Shaping a nanobody interface against a DUF4296 protein

The target is a DUF4296 domain-containing protein from Sphingobacteriaceae. Its binding site is mostly helical, mixing hydrophobic patches with charged side chains, and includes a loop that presents a leucine and a tyrosine.

Target sequence: MKHIFILLLSIFMLTACRRHAAPEGILEEKQMVEVLTDLSVVDGYMATLLYSDTLRIQGKNYYATVYKNHNTSKAVFDKSMKYYSLQPVLLDSMYSKVSKRLEAKEKRLNKIYELEQRKKTLVK

Starting nanobody sequence: QLQLVESGGGLVQAGGSLRLSCTASGSTRIMGWFRQGPGKEREFVAVIVIMLDRTYYVDSVKGRFTISRDNAKNTLYLQMNSLKSEDTAVYYCAALASRYDGTVYWGKGTRVTVSS

Structure prediction before any mutation:
Amino acid sequence: MKHIFILLLSIFMLTACRRHAAPEGILEEKQMVEVLTDLSVVDGYMATLLYSDTLRIQGKNYYATVYKNHNTSKAVFDKSMKYYSLQPVLLDSMYSKVSKRLEAKEKRLNKIYELEQRKKTLVK
Amino acid sequence: QLQLVESGGGLVQAGGSLRLSCTASGSTRIMGWFRQGPGKEREFVAVIVIMLDRTYYVDSVKGRFTISRDNAKNTLYLQMNSLKSEDTAVYYCAALASRYDGTVYWGKGTRVTVSS
């Protein structure tokens, strides 16, 4: 009885890992969603700036900071993006999660912006 | 290497309308419009984040300009209504390709002249 239960638990654990496991050198789905979310924040910031050499250099630094903060690299991310782009149903699900995370970030940023505007009004 | 081709510029009377088009040669994740008026610096007009279907506008064009995209044609549009003389500019299409490295691609621009 104990040996059968231990065996079944081991099979379940292996099956669960295989179902969600990405190939070696590919970001797992959850980490990929987190990276894409932060890259999308940088994209939003960069899309509205006046284009210049200074802003282009700063933009590269912002993207590099995202990869570092997630203990990854541009190379690993690019490889992962190619991998997930061949799986449109999965990629669509991941972008749905990115959209939800961006909504939460925007709510927090709007609250901070409102508090900063109130602070500027009180000073002047 | 991503190529962007704009069209739709021209001469129009104040209060009139124009639609600008920009066709991309490859996959993009962000596309937008910038403009440069006579003696002015280039300024942001509108942008779309394609996979998230999110749009942003500069305040001076809100309610008058609409950015949209035809995904099948890989084409970005800017519908410009209620045009004013201050909208006179060269309009540039800009894009971020599918890679995340901060590289911005630009079109050659299309001229819009709004006469009074």
């Amino acid at each position: 009885m104990k040996h059968i239960f231990i065996l079944l638990l081991s099979i379940f654990m292996l099956t669960a890992c295989r179902r969600h496991a990405a190939p070696e050198g590919i970001l797992e789905e959850k980490q990929m969603v987190e990276v894409l979310t932060d890259l999308s924040v940088v994209d939003g910031y960069m899309a509205t700036l006046l284009y210049s050499d200074t802003l282009r250099i700063q933009g590269k630094n912002y993207y590099a900071t995202v990869y570092k903060n997630h203990n990854t690299s541009k190379a690993v991310f690019d490889k992962s993006m190619k991998y997930y782009s061949l799986q449109p149903v999965l990629l669509d699900s991941m972008y749905s999660k990115v959209s939800k995370r961006l909504e939460a970030k925007e709510k927090r940023l709007n609250k901070i912006y409102e508090l900063e505007q109130r602070k500027k009004t009180l000073v002047k | 290497q991503l190529q962007l081709v704009e069209s739709g510029g021209g001469l129009v009377q104040a209060g009139g309308s124009l639609r600008l088009s920009c066709t991309a040669s490859g996959s993009t994740r962000i596309m937008g419009w910038f403009r440069q008026g006579p003696g002015k610096e280039r300024e942001f007009v509108a942008v779309i984040v394609i996979m998230l279907d999110r749009t942003y506008y500069v305040d001076s064009v809100k309610g008058r300009f609409t950015i949209s995209r035809d995904n099948a044609k890989n084409t970005l549009y800017l519908q410009m209504n209620s045009l004013k003389s201050e909208d006179t500019a060269v309009y540039y299409c800009a894009a971020l390709a599918s890679r995340y490295d901060g590289t911005v691609y630009w079109g050659k621009g299309t001229r819009v002249t709004v006469s009074s």

All structures and binding changes here are computed from models of the complex, and none is measured. Residues are numbered sequentially along each chain, without an antibody numbering scheme. Mutations are always in the binder, and each mutant is built on and compared with the baseline, the best design so far.

In the starting model, binder Y100 lies against target L36, L39, D43, Y63 and F77. Binder R29 and R54 form salt bridges with target D43 and E106, respectively. Binder M51 and L52 cover target Y95, S99 and L102, while binder V104 and W106 meet target Y51.

The double mutation Y100→E + G102→I is predicted to stabilize the complex. Glutamate gives up the tyrosine's broad packing for a salt bridge with target K74 and a backbone hydrogen bond to target K60. Where glycine only grazed the surface, isoleucine lies against target R56, I57 and K60 and makes a backbone hydrogen bond to R56. The binder also shifts, bringing its L96 onto target L50 and its R99 onto target L39. Charge pairing and added packing may both help, but their shares cannot be separated here. This mutant becomes the baseline.

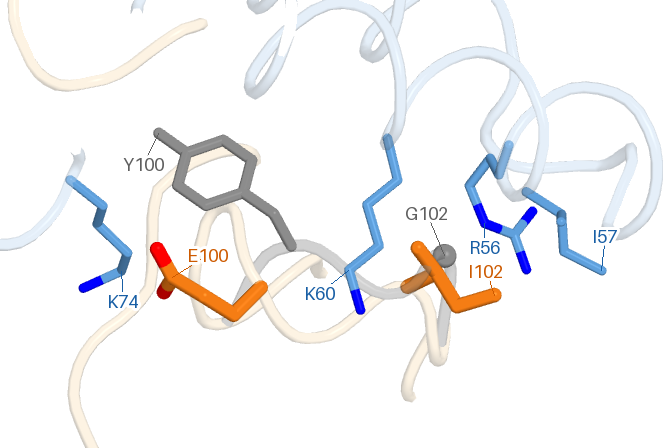
Y100→E + G102→I beside target R56, I57, K60 and K74, with the old binder laid onto the new pose, old side chains in gray, new ones in orange and target residues in blue. Each close-up shows one of several predicted models, with close polar atoms joined by dashes; the description keeps to bonds found in a majority of the models.

The R54→I + R99→K mutant is expected to be a weaker binder. Isoleucine 54 loses the salt bridge to target E106 and most of the contact with target L102. Binder R99 had paired with target D43 and rested against target L39 and Y63, whereas lysine finds no steady partner. A positive charge alone evidently does not preserve those contacts, although either mutation could account for the decline.

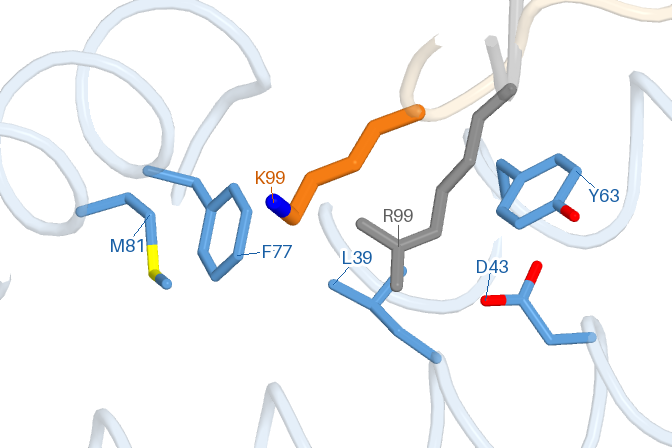
R99→K near target L39, D43, Y63 and F77.

V104→D is predicted to destabilize the complex. Valine sits against target L50 and R56, but aspartate hardly reaches L50 and forms no salt bridge with the arginine. The backbone hydrogen bonds from binder E100 and I102 also disappear. A carboxylate beside a leucine is probably costly to desolvate and may disturb the binder's loop.

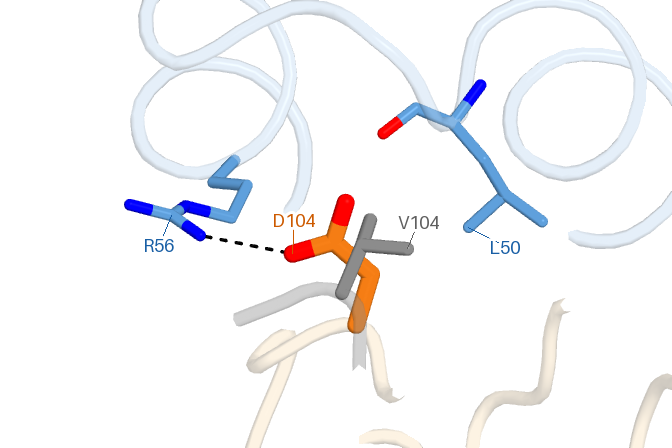
V104→D beside target L50 and R56.

With V49→L + E100→D, predicted stability is about the same, and the baseline is kept. Leucine retains the contact with target D43 and adds target G44. Aspartate preserves the salt bridge to target K74 and the backbone bond to target K60, while binder W106 leaves target Y51. Both substitutions look conservative, though small opposing effects could be cancelling.

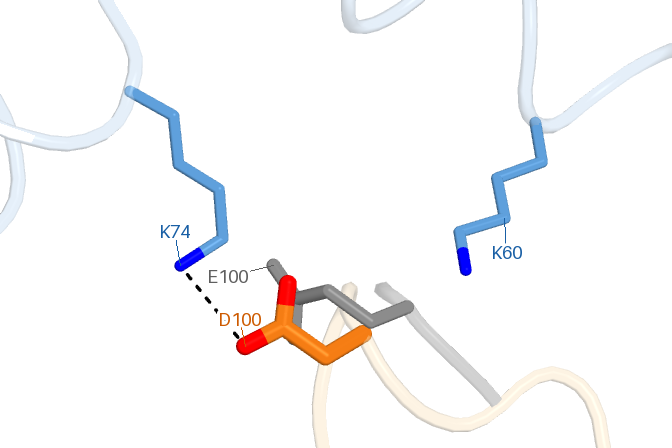
E100→D with target K60 and K74.

V104→A gives what is expected to be a stronger binder, and it is carried forward. Alanine only brushes target L50 and R56, where valine made fuller contact, so the contacts do not explain the gain. One possibility, consistent with the aspartate result, is that a small, uncharged residue here lets the surrounding loop settle more comfortably.

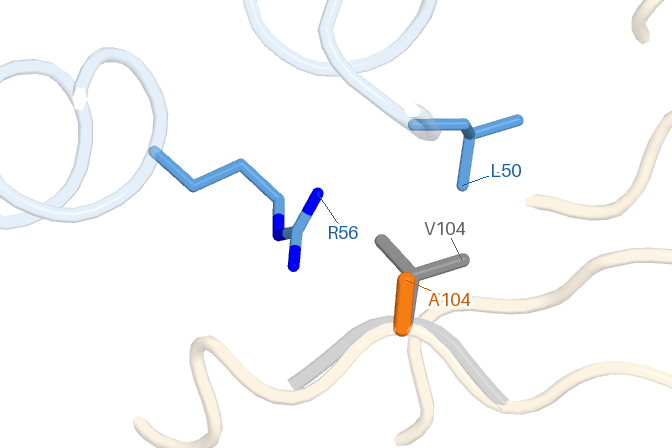
V104→A near target L50 and R56, with the old binder laid onto the new pose.

Together, V49→I + A104→V are predicted to destabilize the complex. Isoleucine touches target D43 as valine did, and position 104 regains its contacts with target L50 and R56. Elsewhere, binder I30, F34 and M51 lose their contacts with target M46, Y51 and L36, respectively. Undoing the favorable alanine could be enough to explain the result, so it says little about isoleucine at 49.

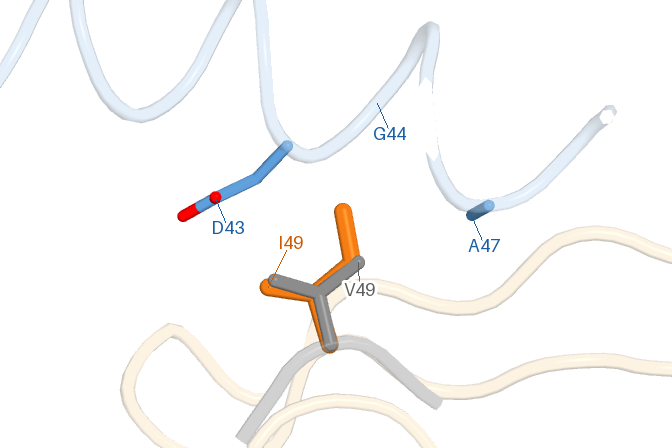
V49→I beside target D43, G44 and A47.

The R99→Y + I102→Y mutant is expected to be a much weaker binder. Tyrosine 99 reaches target L39 and F77 but cannot replace the salt bridge to target D43. Tyrosine 102 leaves target R56 and I57 and lies against target K60, Y63 and K74. The pose shifts, and binder I30 comes away from target M46 and L50. The rings find new partners, apparently at the expense of more useful ones.

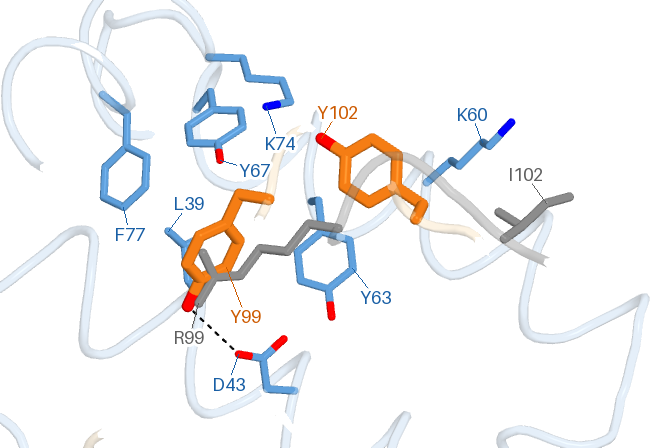
R99→Y + I102→Y among target L39, D43, K60, Y63, K74 and F77.

V49→W is predicted to destabilize the complex severely. Tryptophan keeps the contact with target D43 and extends to target G44, but binder I30 loses target M46 and L50, and binder V47 loses target A47. Glycine and alanine allow a helix to be approached closely, and a bulky indole probably holds neighboring binder residues away from it.

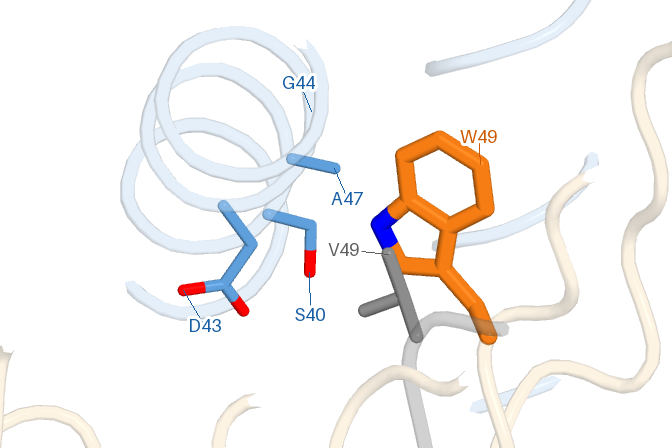
V49→W beside target S40, D43, G44 and A47.

A weaker binder is also expected from V49→Y, though the decline is smaller. Tyrosine likewise meets target D43 and G44, with the same losses at binder I30 and V47. New hydrogen bonds from binder R54 to target S99 do not make up the difference. The repeated pattern suggests that position 49 has too little room for an aromatic ring.

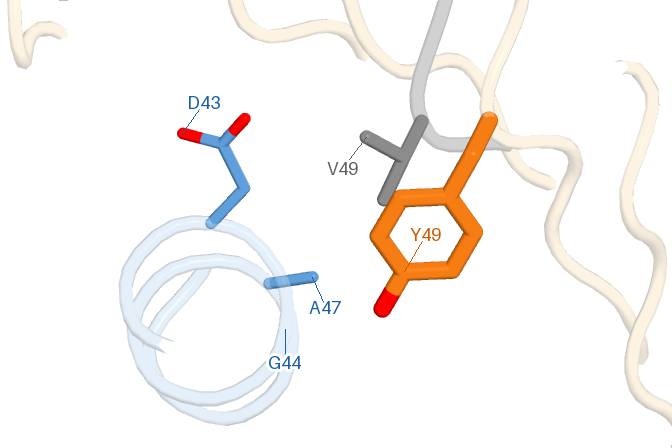
V49→Y beside target D43, G44 and A47.

M51→P is predicted to stabilize the complex and joins the baseline. Proline keeps methionine's contact with target Y95 but no longer reaches target L36. Binder F34 leaves target Y51, binder R54 loses a hydrogen bond to the backbone of target S40, and binder E100 comes near the like charge of target D78. These changes offer no clear reason for a gain. Proline restricts the backbone, so it may hold this loop in a suitable shape.

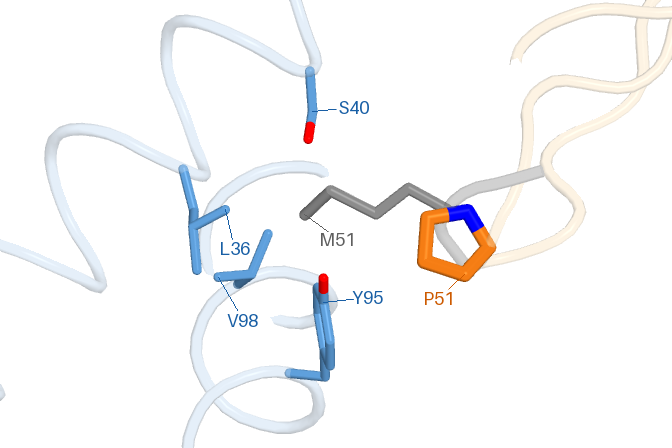
M51→P near target L36, S40, Y95 and V98.

With L52→G + R54→N, the nanobody is expected to be a far weaker binder. Leucine lies along target Y95, V98 and S99, a surface that glycine scarcely reaches. Asparagine keeps contact with target L102 and hydrogen bonds to target S99, but loses the salt bridge to target E106. The pose also moves. Lost hydrophobic burial, a more flexible loop and lost charge pairing are all plausible causes that this mutant cannot distinguish.

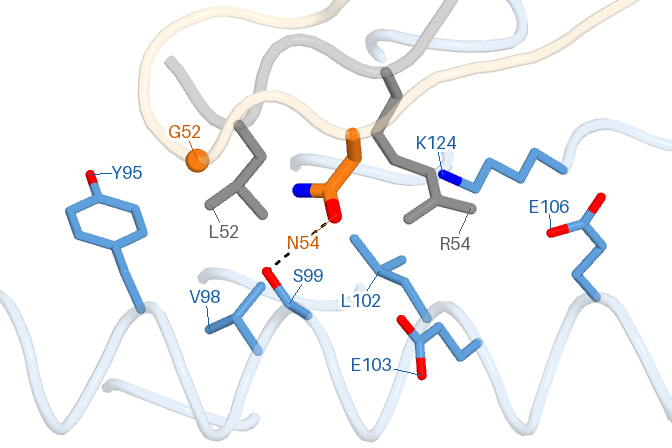
L52→G + R54→N along target Y95, V98, S99, L102 and E106.

P51→Y is predicted to destabilize the complex. The new tyrosine still contacts target Y95 and adds hydrogen bonds to target S40 and D43. However, binder I30 loses target M46 and L50, and binder L52 loses target S99. Extra hydrogen bonds need not pay if, as seems likely here, the larger residue displaces its neighbors or removes a useful backbone restraint.

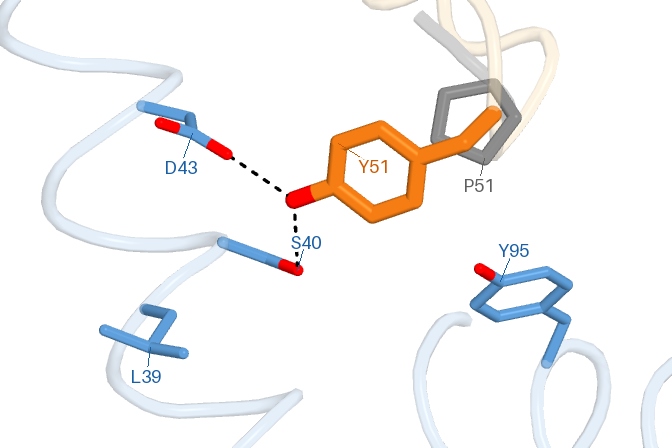
P51→Y among target L39, S40, D43 and Y95.

On its own, R99→Y is expected to give a much weaker binder. Tyrosine contacts target L39 and F77, giving up arginine's packing against target Y63 and its salt bridge with target D43. Binder R54 also loses its salt bridge to target E106, and binder E100 its backbone bond to target K60. Arginine appears to suit this mixed surface because its long stem can lie against hydrophobic groups while its charged tip pairs with the aspartate.

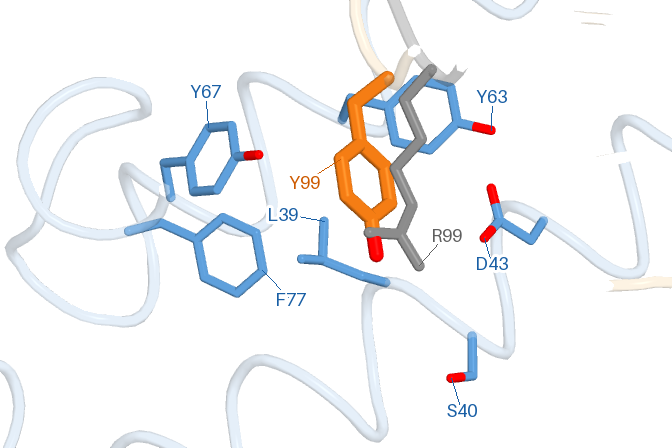
R99→Y near target L39, D43, Y63 and F77.

The reversion I102→G is predicted to destabilize the complex. The backbone hydrogen bond to target R56 survives, but the packing against target R56, I57 and K60 is gone. Because no other contacts change, this is good evidence that the isoleucine side chain itself contributes. Arginine and lysine have hydrocarbon stems, so even a basic patch can offer a seat to a hydrophobic residue.

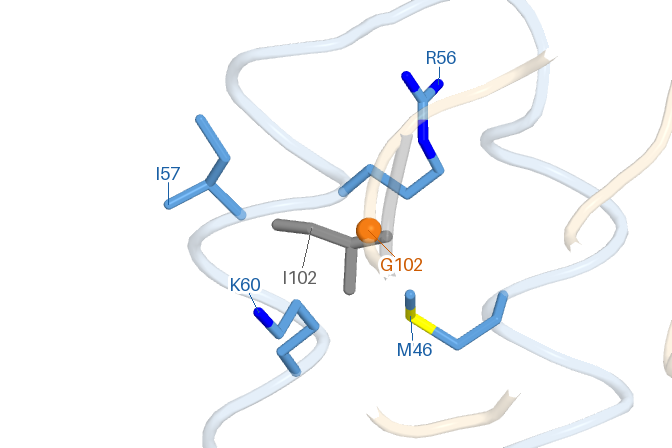
I102→G beside target M46, R56, I57 and K60.

The E100→W mutant is expected to be a weaker binder. Tryptophan spreads over target K60, Y63, Y67 and K74 and removes the like-charge approach to target D78. It also forfeits the salt bridge with target K74 and the backbone bond to target K60. In this pose, those polar interactions seem to be worth more than broad aromatic contact.

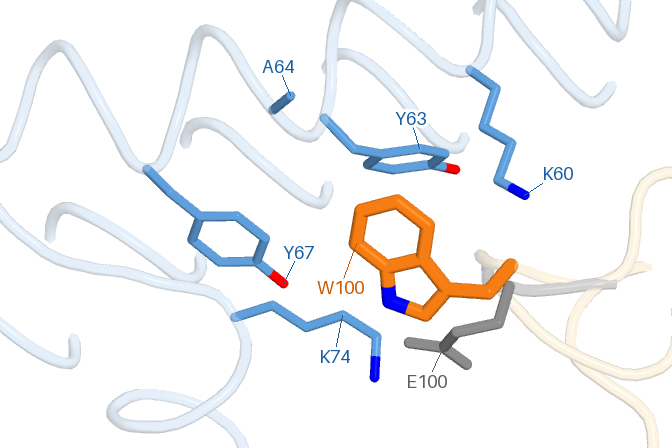
E100→W among target K60, Y63, Y67 and K74.

E100→D leaves predicted stability essentially unchanged, so glutamate stays. The shorter acid packs less against target K74 and avoids target D78, while keeping the K74 salt bridge and the backbone bond to target K60. Read alongside the tryptophan result, this suggests that charge matters more here than length. Binder R54 loses its salt bridge to target E106 without a net penalty, hinting that this pairing is dispensable.

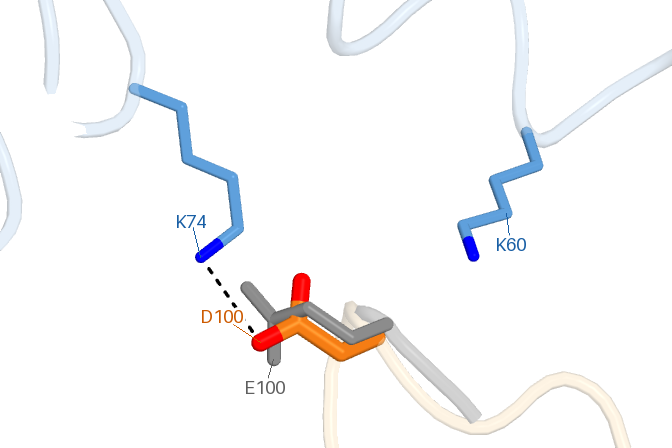
E100→D beside target K60 and K74.

The combination V49→I + L96→V is predicted to stabilize the complex and becomes the baseline. Isoleucine 49 adds target A47 to the existing contact with target D43, while valine 96 keeps target L50 and releases target R56. Binder I102 gains target M46, and binder R54 regains its hydrogen bond to the backbone of target S40. Against this, binder R29 and I30 lose their contacts with target D43, and binder L52 leaves target S99. Slightly more bulk at one position and less at another may improve the fit, but neither mutation can be credited alone.

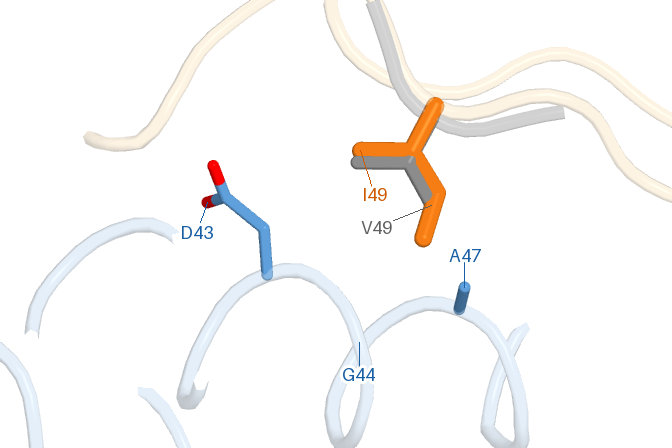
V49→I with target D43, G44 and A47.

In this background, R99→Y is again predicted to destabilize the complex greatly. Tyrosine contacts target L39 and F77 and now hydrogen bonds to target D43, which also recovers its salt bridge with binder R29. Meanwhile, binder I30 loses target M46 and L50, and binder I49 loses target A47. Neither a neutral hydrogen bond nor a salt bridge from elsewhere appears to substitute for arginine at 99.

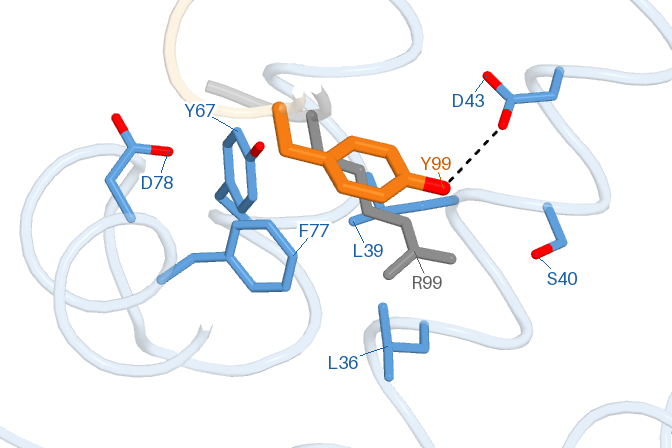
R99→Y near target L39, D43 and F77, with the old binder laid onto the new pose.

The best design overall carries V49→I + M51→P + L96→V + Y100→E + G102→I + V104→A. It is expected to be a far stronger binder than the starting nanobody, and its interface is modelled with confidence.

Final sequence: QLQLVESGGGLVQAGGSLRLSCTASGSTRIMGWFRQGPGKEREFVAVIIIPLDRTYYVDSVKGRFTISRDNAKNTLYLQMNSLKSEDTAVYYCAAVASREDITAYWGKGTRVTVSS

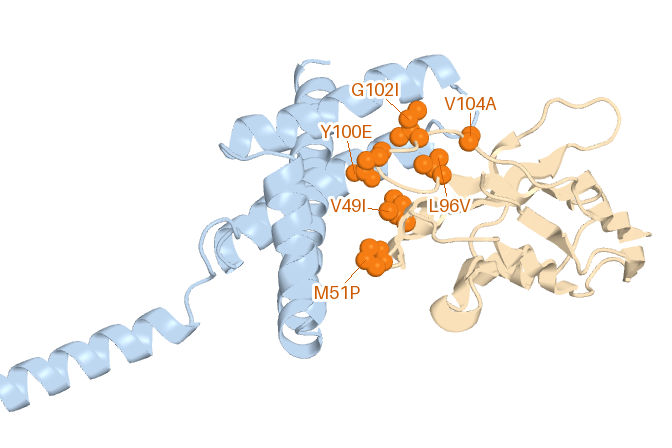
The whole final complex, with the target in pale blue, the binder in pale orange and the side chains that differ from the start as orange spheres.

Against this target, the predictions favor a binder loop that combines charge pairing with aliphatic packing. They call for arginine at 99 to meet target D43, L39 and Y63, either acid at 100 to pair with target K74, and isoleucine at 102 to cover target M46, R56, I57 and K60. Around these, compact nonpolar residues fare best: alanine at 104, proline at 51 against target Y95, and isoleucine at 49 together with valine at 96, facing target A47 and L50. Binder L52 and R54 are best retained along the helix bearing target Y95 and L102, although their separate contributions are unresolved.

The predictions disfavor aromatic rings at binder positions 49, 51 and 99, tryptophan at 100, aspartate at 104 and glycine at 102. Many of the poorer mutants gain local contacts while drawing binder I30 away from target M46 and L50, so a larger side chain should be judged by what it displaces as well as by what it touches.